# Designing a minibinder against small ribosomal subunit protein uS9c

The target is small ribosomal subunit protein uS9c from Trebouxiophyceae.

Target sequence: MSDNKKILAIGLGRRKSAVAKVQLTKGKGDFFINGKPDFEYMQENSSFLSKIKAPFDLLILKEKILEKNYNVFIHVTGGGLSGQAEAIRLATARAFCSLEPSSRPTLRSNNYLTRDARSKERRKYGLKKARKAPQFSKR

Starting binder sequence: DDDDDDDDDEEVAEQIELMREFYAEYANNPESGAFILELMKNYVPVFADNPERAAMLREAIEALAQ

Folding the sequences together gives this model.
Amino acid sequence: MSDNKKILAIGLGRRKSAVAKVQLTKGKGDFFINGKPDFEYMQENSSFLSKIKAPFDLLILKEKILEKNYNVFIHVTGGGLSGQAEAIRLATARAFCSLEPSSRPTLRSNNYLTRDARSKERRKYGLKKARKAPQFSKR
Amino acid sequence: DDDDDDDDDEEVAEQIELMREFYAEYANNPESGAFILELMKNYVPVFADNPERAAMLREAIEALAQ
């Protein structure tokens, strides 16, 4: 059967100037970036490799139906390797949301679907995280 | 939540932009183009809790098919 080449889901993400396009297929859990194995592309940097695999590893732990049965094919452009790793993480998380929509709460609660909230400038008028109000307004 | 709403608005706009670029890679082959559009439509339910966002994304994907 030629099912292994069929794209099951896609995810698209951007971080700074880096743009990542992720395609999921059936496979053994391998990651390929721009036609190279992920370890080769990321120059064996364990921090970047951990970053790009984080959403996949999280879902394997939390969702029994998402075993290591998928290959992740990535096309990324722009930025440096750190920004590319972040874009890939976001695109991969989005691809799994498309594949299994019930995964979105898990991925969102781990901040794999959002930009880094810590660097996001909060409006000084609005609520900040639990500093001044006795009750956090987003319960 | 307020933060989630801002992120979702940015995500919809970003997806529309990126989907247009990604579709261009497959548009030369009608079968590949149609398949990619179908996969993109599977992303629309991700925004089911906000019909306006879902509609924006669906309409943008349908416009690619034109």

All structures and binding effects here come from computation rather than measurement.

## The N-terminal end and the helical face

Trial 1. What do the binder substitutions D3->Q, Q15->A and L39->T do to the starting design?

Prediction: The modelled interface deteriorates sharply, and the starting design stays. Binder Q15, in helix 1, hydrogen-bonds to the backbone of target L12, while L39, in helix 2, rests against target I7 and L8. D3 has no lasting partner. Alanine cannot make that side-chain bond and threonine offers less nonpolar surface, which may explain why the variant cannot be placed reliably.

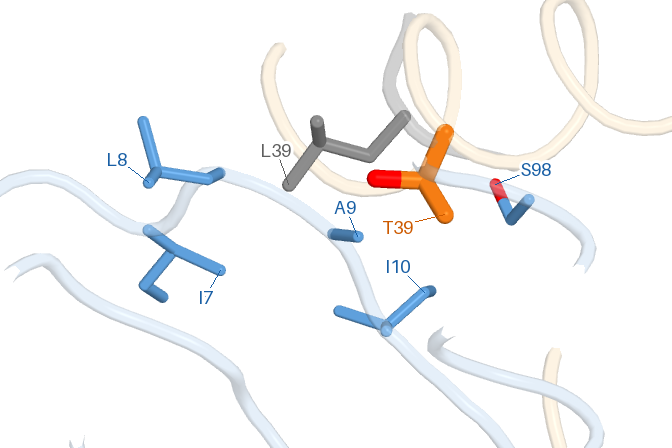
L39->T with target I7, L8 and A9; the old side chain is gray, the new one orange and the target's residues blue. Here and below, any dashes link polar atoms that lie close in one sampled model; some don't hold up in repeat predictions, and the text doesn't count them.

Trial 2. What if three acids in helix 1 change length, with D3->E, D7->E and E14->D?

Prediction: Predicted binding is about the same, so nothing is kept. Unlike the shorter D7, binder E7 reaches target R115 and R123, forming a salt bridge with R115. D14 retains the bridge to target R14, and position 3 stays free. The added ion pair brings no net gain in this combination.

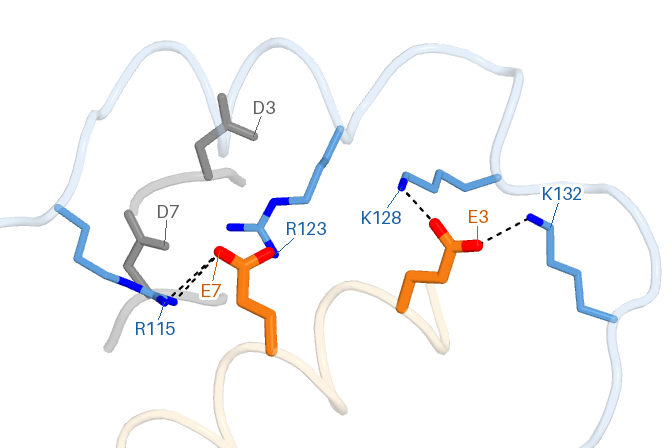
D7->E and D3->E with target R115, R123, K128 and K132.

Trial 3. How do D3->E and E14->D fare alongside F22->Y?

Prediction: The variant outperforms the start in silico and becomes the best design so far. Binder F22 lies against target I10, L12, K21 and Q23; tyrosine keeps I10 and Q23 and adds a hydrogen bond to Q23, as its hydroxyl allows. The binder shifts, with E3 meeting target R123 and Q15 also bonding to the backbone of target I10. D14 now bridges target R14 and R94, while E11 loses its R94 bridge. Tyrosine plausibly suits this partly polar patch, but its contribution is not isolated.

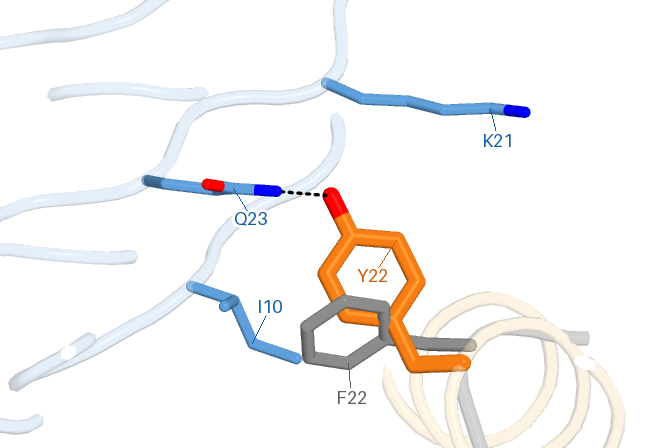
F22->Y with target I10, K21 and Q23.

## Along the target's strands

Trial 4. What follows from Q15->E and Y43->H?

Prediction: The calculation strongly disfavors the pair, and both are dropped. In the best design so far, Q15 bonds to the backbone of target I10 and L12, and Y43 in helix 2 leans on target S98. The variant finds no dependable placement. Glutamine's amide both donates and accepts hydrogen bonds, whereas charged glutamate only accepts, which could break the backbone pairing. Histidine may share the blame.

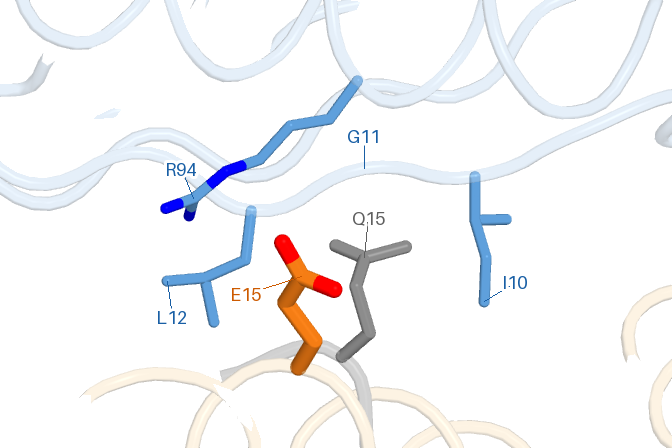
Q15->E with target I10, G11, L12 and R94.

Trial 5. How does the binder respond to E3->D and Q15->P?

Prediction: Predicted binding is much weaker, and neither is retained. Binder E3 touches target R123 and Q15 holds the target's strand backbone, but the variant has no clear binding arrangement. Proline removes the side-chain amide and tends to disrupt a helix, making it the likelier cause.

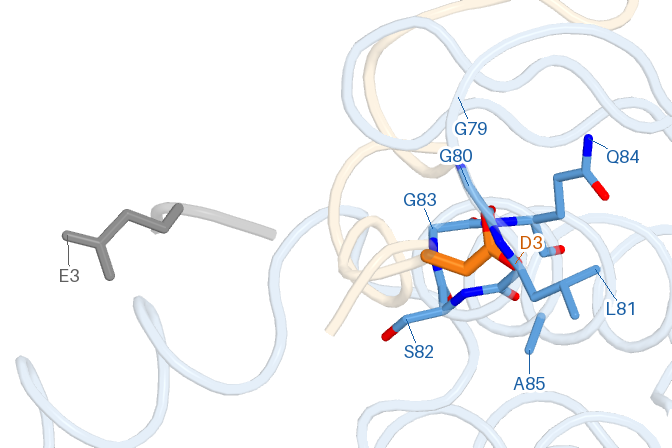
An overlay of E3->D with target G80, L81, S82 and Q84.

Trial 6. What does glutamine bring at three sites, through D4->Q, L18->Q and Y43->Q?

Prediction: The set is expected to hurt greatly and is discarded. Binder position 4 loses its salt bridges to target R108 and K120. L18 covers target I10, G11, L12 and K21, whereas Q18, in a shifted binder, bonds to the backbone of target G13 and R14. Q43 keeps target S98 and bonds to the backbone of target I10 and R94. The new hydrogen bonds apparently cannot replace the lost charge pairing and nonpolar cover.

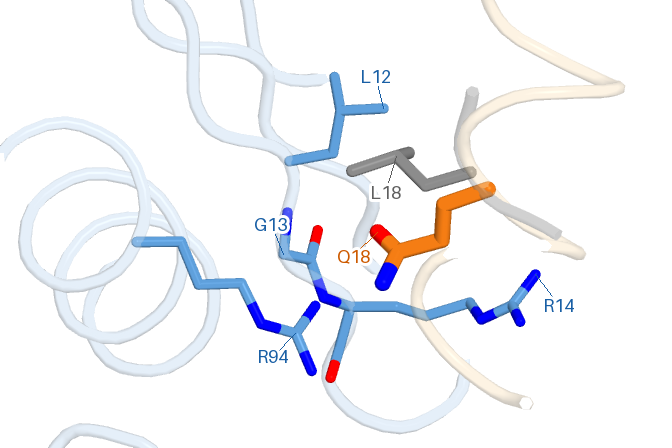
L18->Q with target L12, G13, R14 and R94.

## Helix 2 and the charged flank of helix 1

Trial 7. What is the effect of E17->D, F35->R and M56->L?

Prediction: The modelled interface improves, and all three carry forward. Binder D17 preserves a salt bridge to target R14, and position 56 in helix 3 stays off the interface. F35 rests on target K6 and I7; arginine keeps K6 and hydrogen-bonds to the I7 backbone. That bond may outweigh placing a positive charge beside K6, though the other substitutions could also contribute.

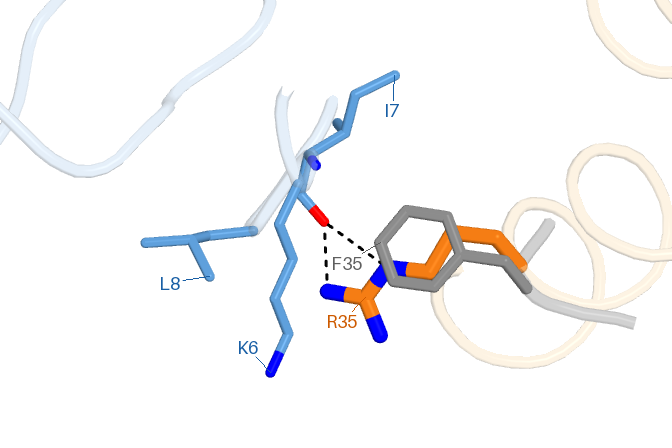
F35->R with target K6, I7 and L8.

Trial 8. What happens with D4->E and D9->V?

Prediction: This variant underperforms by a wide margin in silico and is set aside. Binder D4 bridges target R108 and K120, whereas E4 only grazes target R123. The binder moves, and its D8 loses a bridge to target R104. Position 9 has no steady partner either way, but valine removes a charge and is a relatively poor helix former, so it could act indirectly.

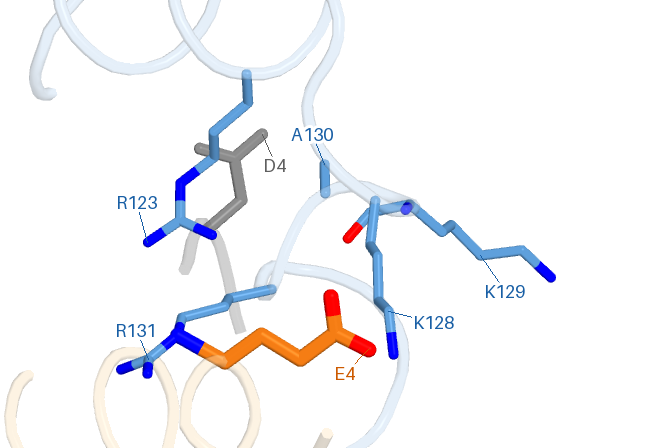
D4->E with target R123, K128, K129 and R131.

Trial 9. How does the charge reversal E11->R fare with R35->S?

Prediction: Predicted binding is far weaker, so the trial 7 design remains. Binder E11 lies against target R94 and pairs with target R104, while R35 bonds to the backbone of target I7. No trustworthy placement emerges for the variant. Arginine at 11 would probably repel the target's arginines, and serine may be too short to replace R35.

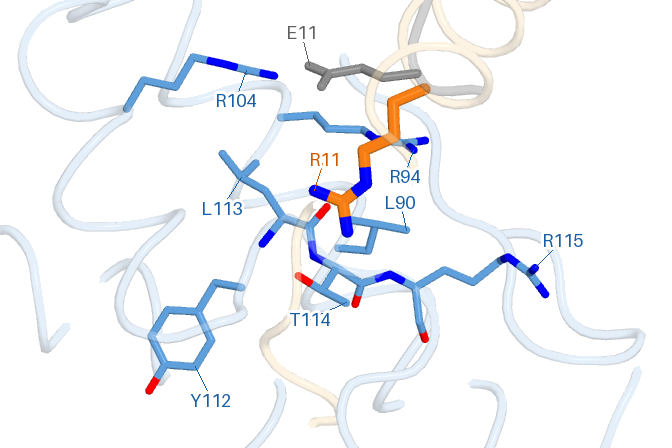
E11->R with target R94, R104 and R115.

Trial 10. What do Y43->L and P45->I do in helix 2?

Prediction: The pair is favored by the calculation and joins the best design so far. Binder L43 sits against target S98, as tyrosine does. I45 reaches target P101, where proline has no steady contact. Binder M19 also meets target I10, and Y22 and Y26 meet target I7, although some N-terminal contacts fade. Extra nonpolar contact and a more regular helix are plausible reasons, but neither substitution is tested alone.

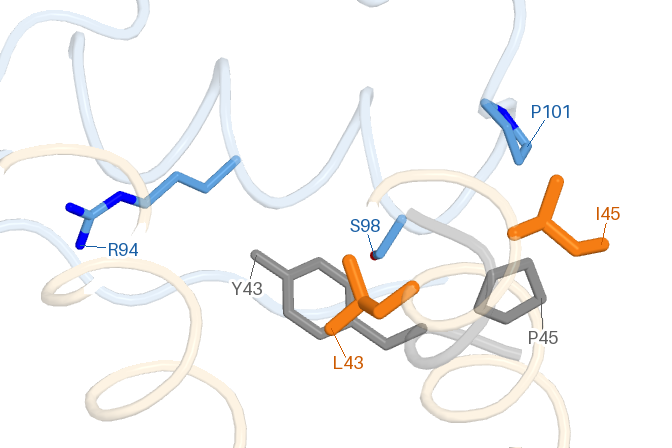
Y43->L and P45->I with target R94, S98 and P101.

Trial 11. What comes of combining E3->D, Q15->P and R35->Q?

Prediction: The modelled interface deteriorates severely, and none is kept. Beforehand, binder E3 touches target R123, Q15 bonds to the backbone of target I10 and L12, and R35 now bonds to that of target L8. The variant's position is too uncertain to read contacts from. As in trial 5, proline within helix 1 is the leading suspect.

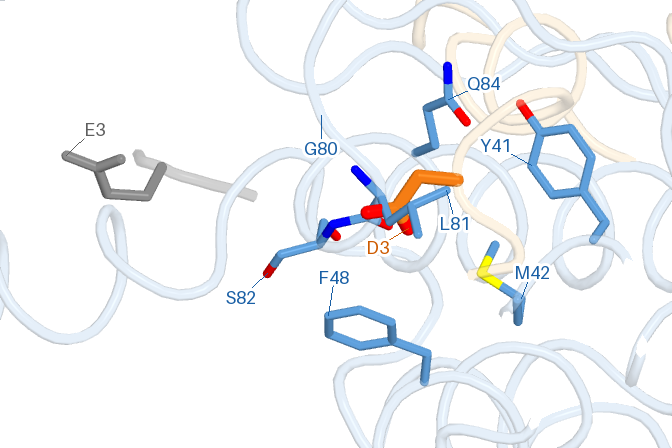
An overlay of E3->D with target Y41, M42, F48 and L81.

Trial 12. How do D2->Q, L18->G and L39->Y affect the design?

Prediction: They are expected to hurt substantially and are dropped. Binder position 2 remains free. Y39 keeps target A9 and S98 but trades L8 for I10. Glycine at 18 scarcely reaches target I10 and L12, which leucine covers. Binder Y22 and R35 also lose their hydrogen bonds to target Q23 and L8, respectively. Missing leucine bulk, glycine's flexibility and the larger ring at 39 could each matter.

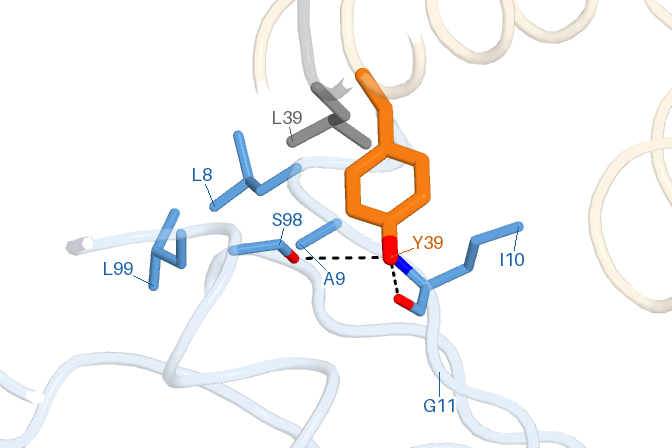
L39->Y with target L8, A9, I10 and S98.

## Helix 1 and the target's basic surface

Trial 13. What does lengthening two neighboring acids, D7->E and D8->E, do?

Prediction: Predicted binding is weaker, and both aspartates stay. Binder E8 preserves the bridges to target R104 and R108, but E7 loses the bridge that D7 makes to target R115 and only skims that region. Glutamate does reach R115 in trial 2, so the suitable length seems to depend on how the helix sits.

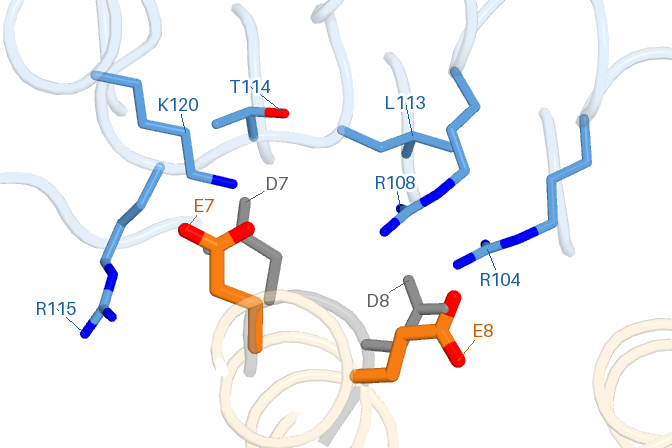
D7->E and D8->E with target R104, R108 and R115.

Trial 14. What results from Q15->E together with M19->F?

Prediction: The calculation heavily disfavors this variant, leaving the trial 10 design in place. Binder E15 exchanges glutamine's bonds to the backbone of target I10 and L12 for a salt bridge with target R94. Position 19 moves from target I10 to L12. As the binder shifts, D8 and E10 lose their bridges to target R104, R108 and R115. Either the new charge or the bulky ring may draw helix 1 out of register.

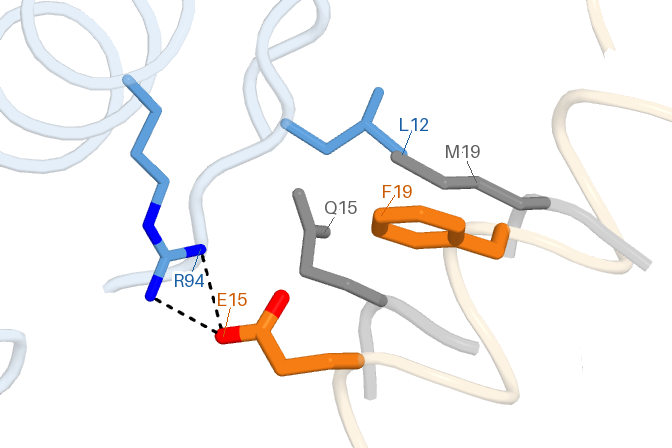
Q15->E and M19->F with target L12 and R94.

Trial 15. How does the design fare with D1->L and D6->E?

Prediction: The modelled interface is essentially unchanged, and neither is adopted. Binder position 1 has no steady partner as either residue. D6 is also free, and E6 merely brushes target R115. Both positions appear peripheral in this arrangement.

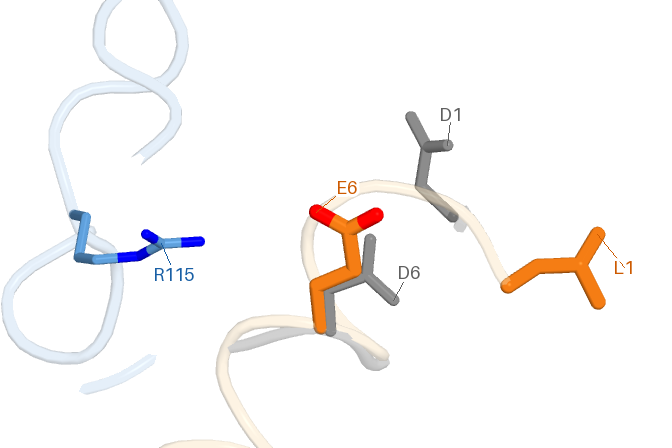
D6->E and D1->L with target R115.

Trial 16. What about D1->S with D4->E?

Prediction: Predicted binding is stronger, giving a new best design so far. Binder position 1 stays free. D4 by now hardly reaches target R108, whereas the longer E4 lies against target K120 and forms a salt bridge with it. Added reach may explain the gain. The same substitution belongs to the strongly disfavored trial 8, suggesting that its companion substitution or the surrounding design matters.

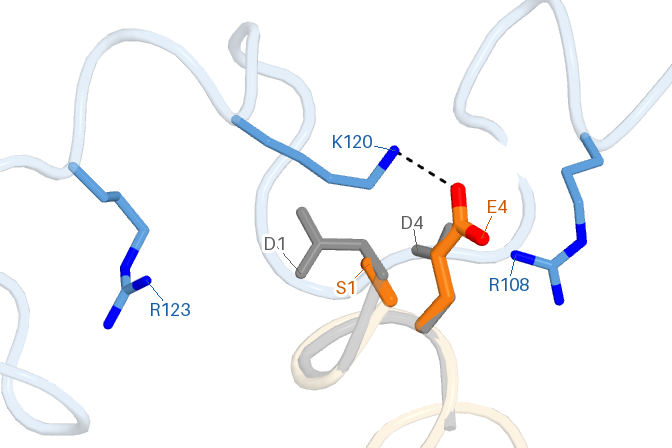
D4->E and D1->S with target R108, K120 and R123.

Trial 17. What do E10->A and F47->L change?

Prediction: The variant greatly underperforms in silico and is not kept. Alanine removes binder E10's salt bridge to target R115. F47 rests on target R104, while L47 meets target R94 in a different binding arrangement. The acid and the aromatic ring may both help orient the binder, but their effects cannot be separated.

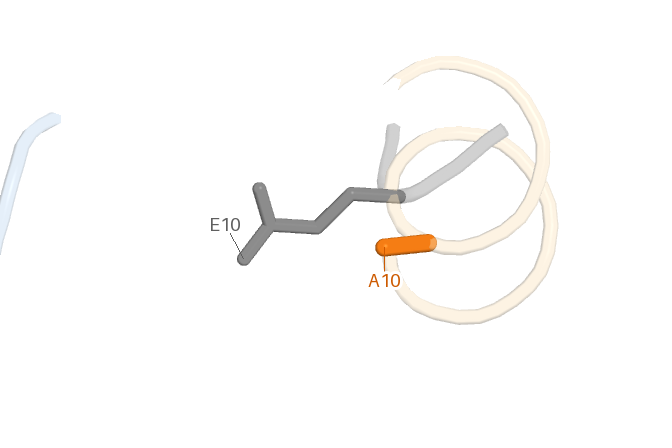
E10->A, with no target residue near enough to be drawn.

## The whole interface

The overall best design comes from trial 16, and its predicted binding is far stronger than the start's, with a confidently modelled interface. It carries D1->S, D3->E, D4->E, E14->D, E17->D, F22->Y, F35->R, Y43->L, P45->I and M56->L.

Final binder sequence: SDEEDDDDDEEVADQIDLMREYYAEYANNPESGARILELMKNLVIVFADNPERAALLREAIEALAQ

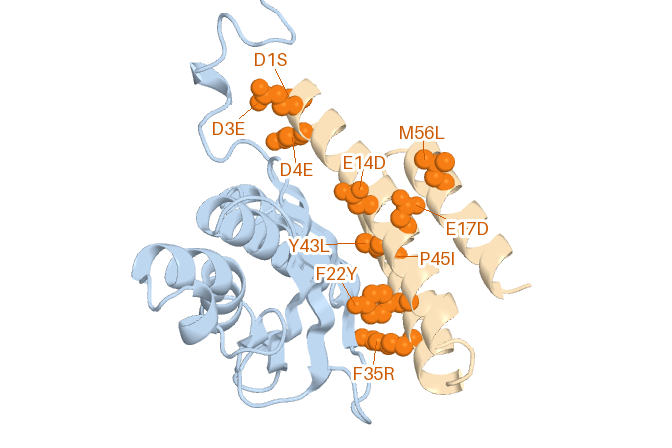
The final complex, with the target pale blue, the binder pale orange and side chains that differ from the start as orange spheres.

What does this target want from a binder?

The predictions favor an acidic helix 1 facing the target's basic residues. Binder E4 pairs with target K120, D7 and E10 with R115, D8 with R104 and R108, E11 with R104, and D14 with R14 and R94. The choice between aspartate and glutamate appears to depend on the helix's placement.

Along the target's strands, they favor glutamine at binder position 15 for backbone hydrogen bonds, with L18, M19 and Y22 gathered around target I10. In helix 2, the favored design has R35 bonding to the backbone of target L8, leucines at 39 and 43 against target S98, and nonpolar I45, V46 and F47 over target P101 and R104.

The calculations disfavor every variant that replaces binder Q15, makes L18 polar or tiny, or exchanges L39 for threonine or tyrosine. They also disfavor those that neutralize position 4 or 10 or reverse the charge at 11. Because all these substitutions come with others, each warning is an inference, best supported at positions 15 and 18.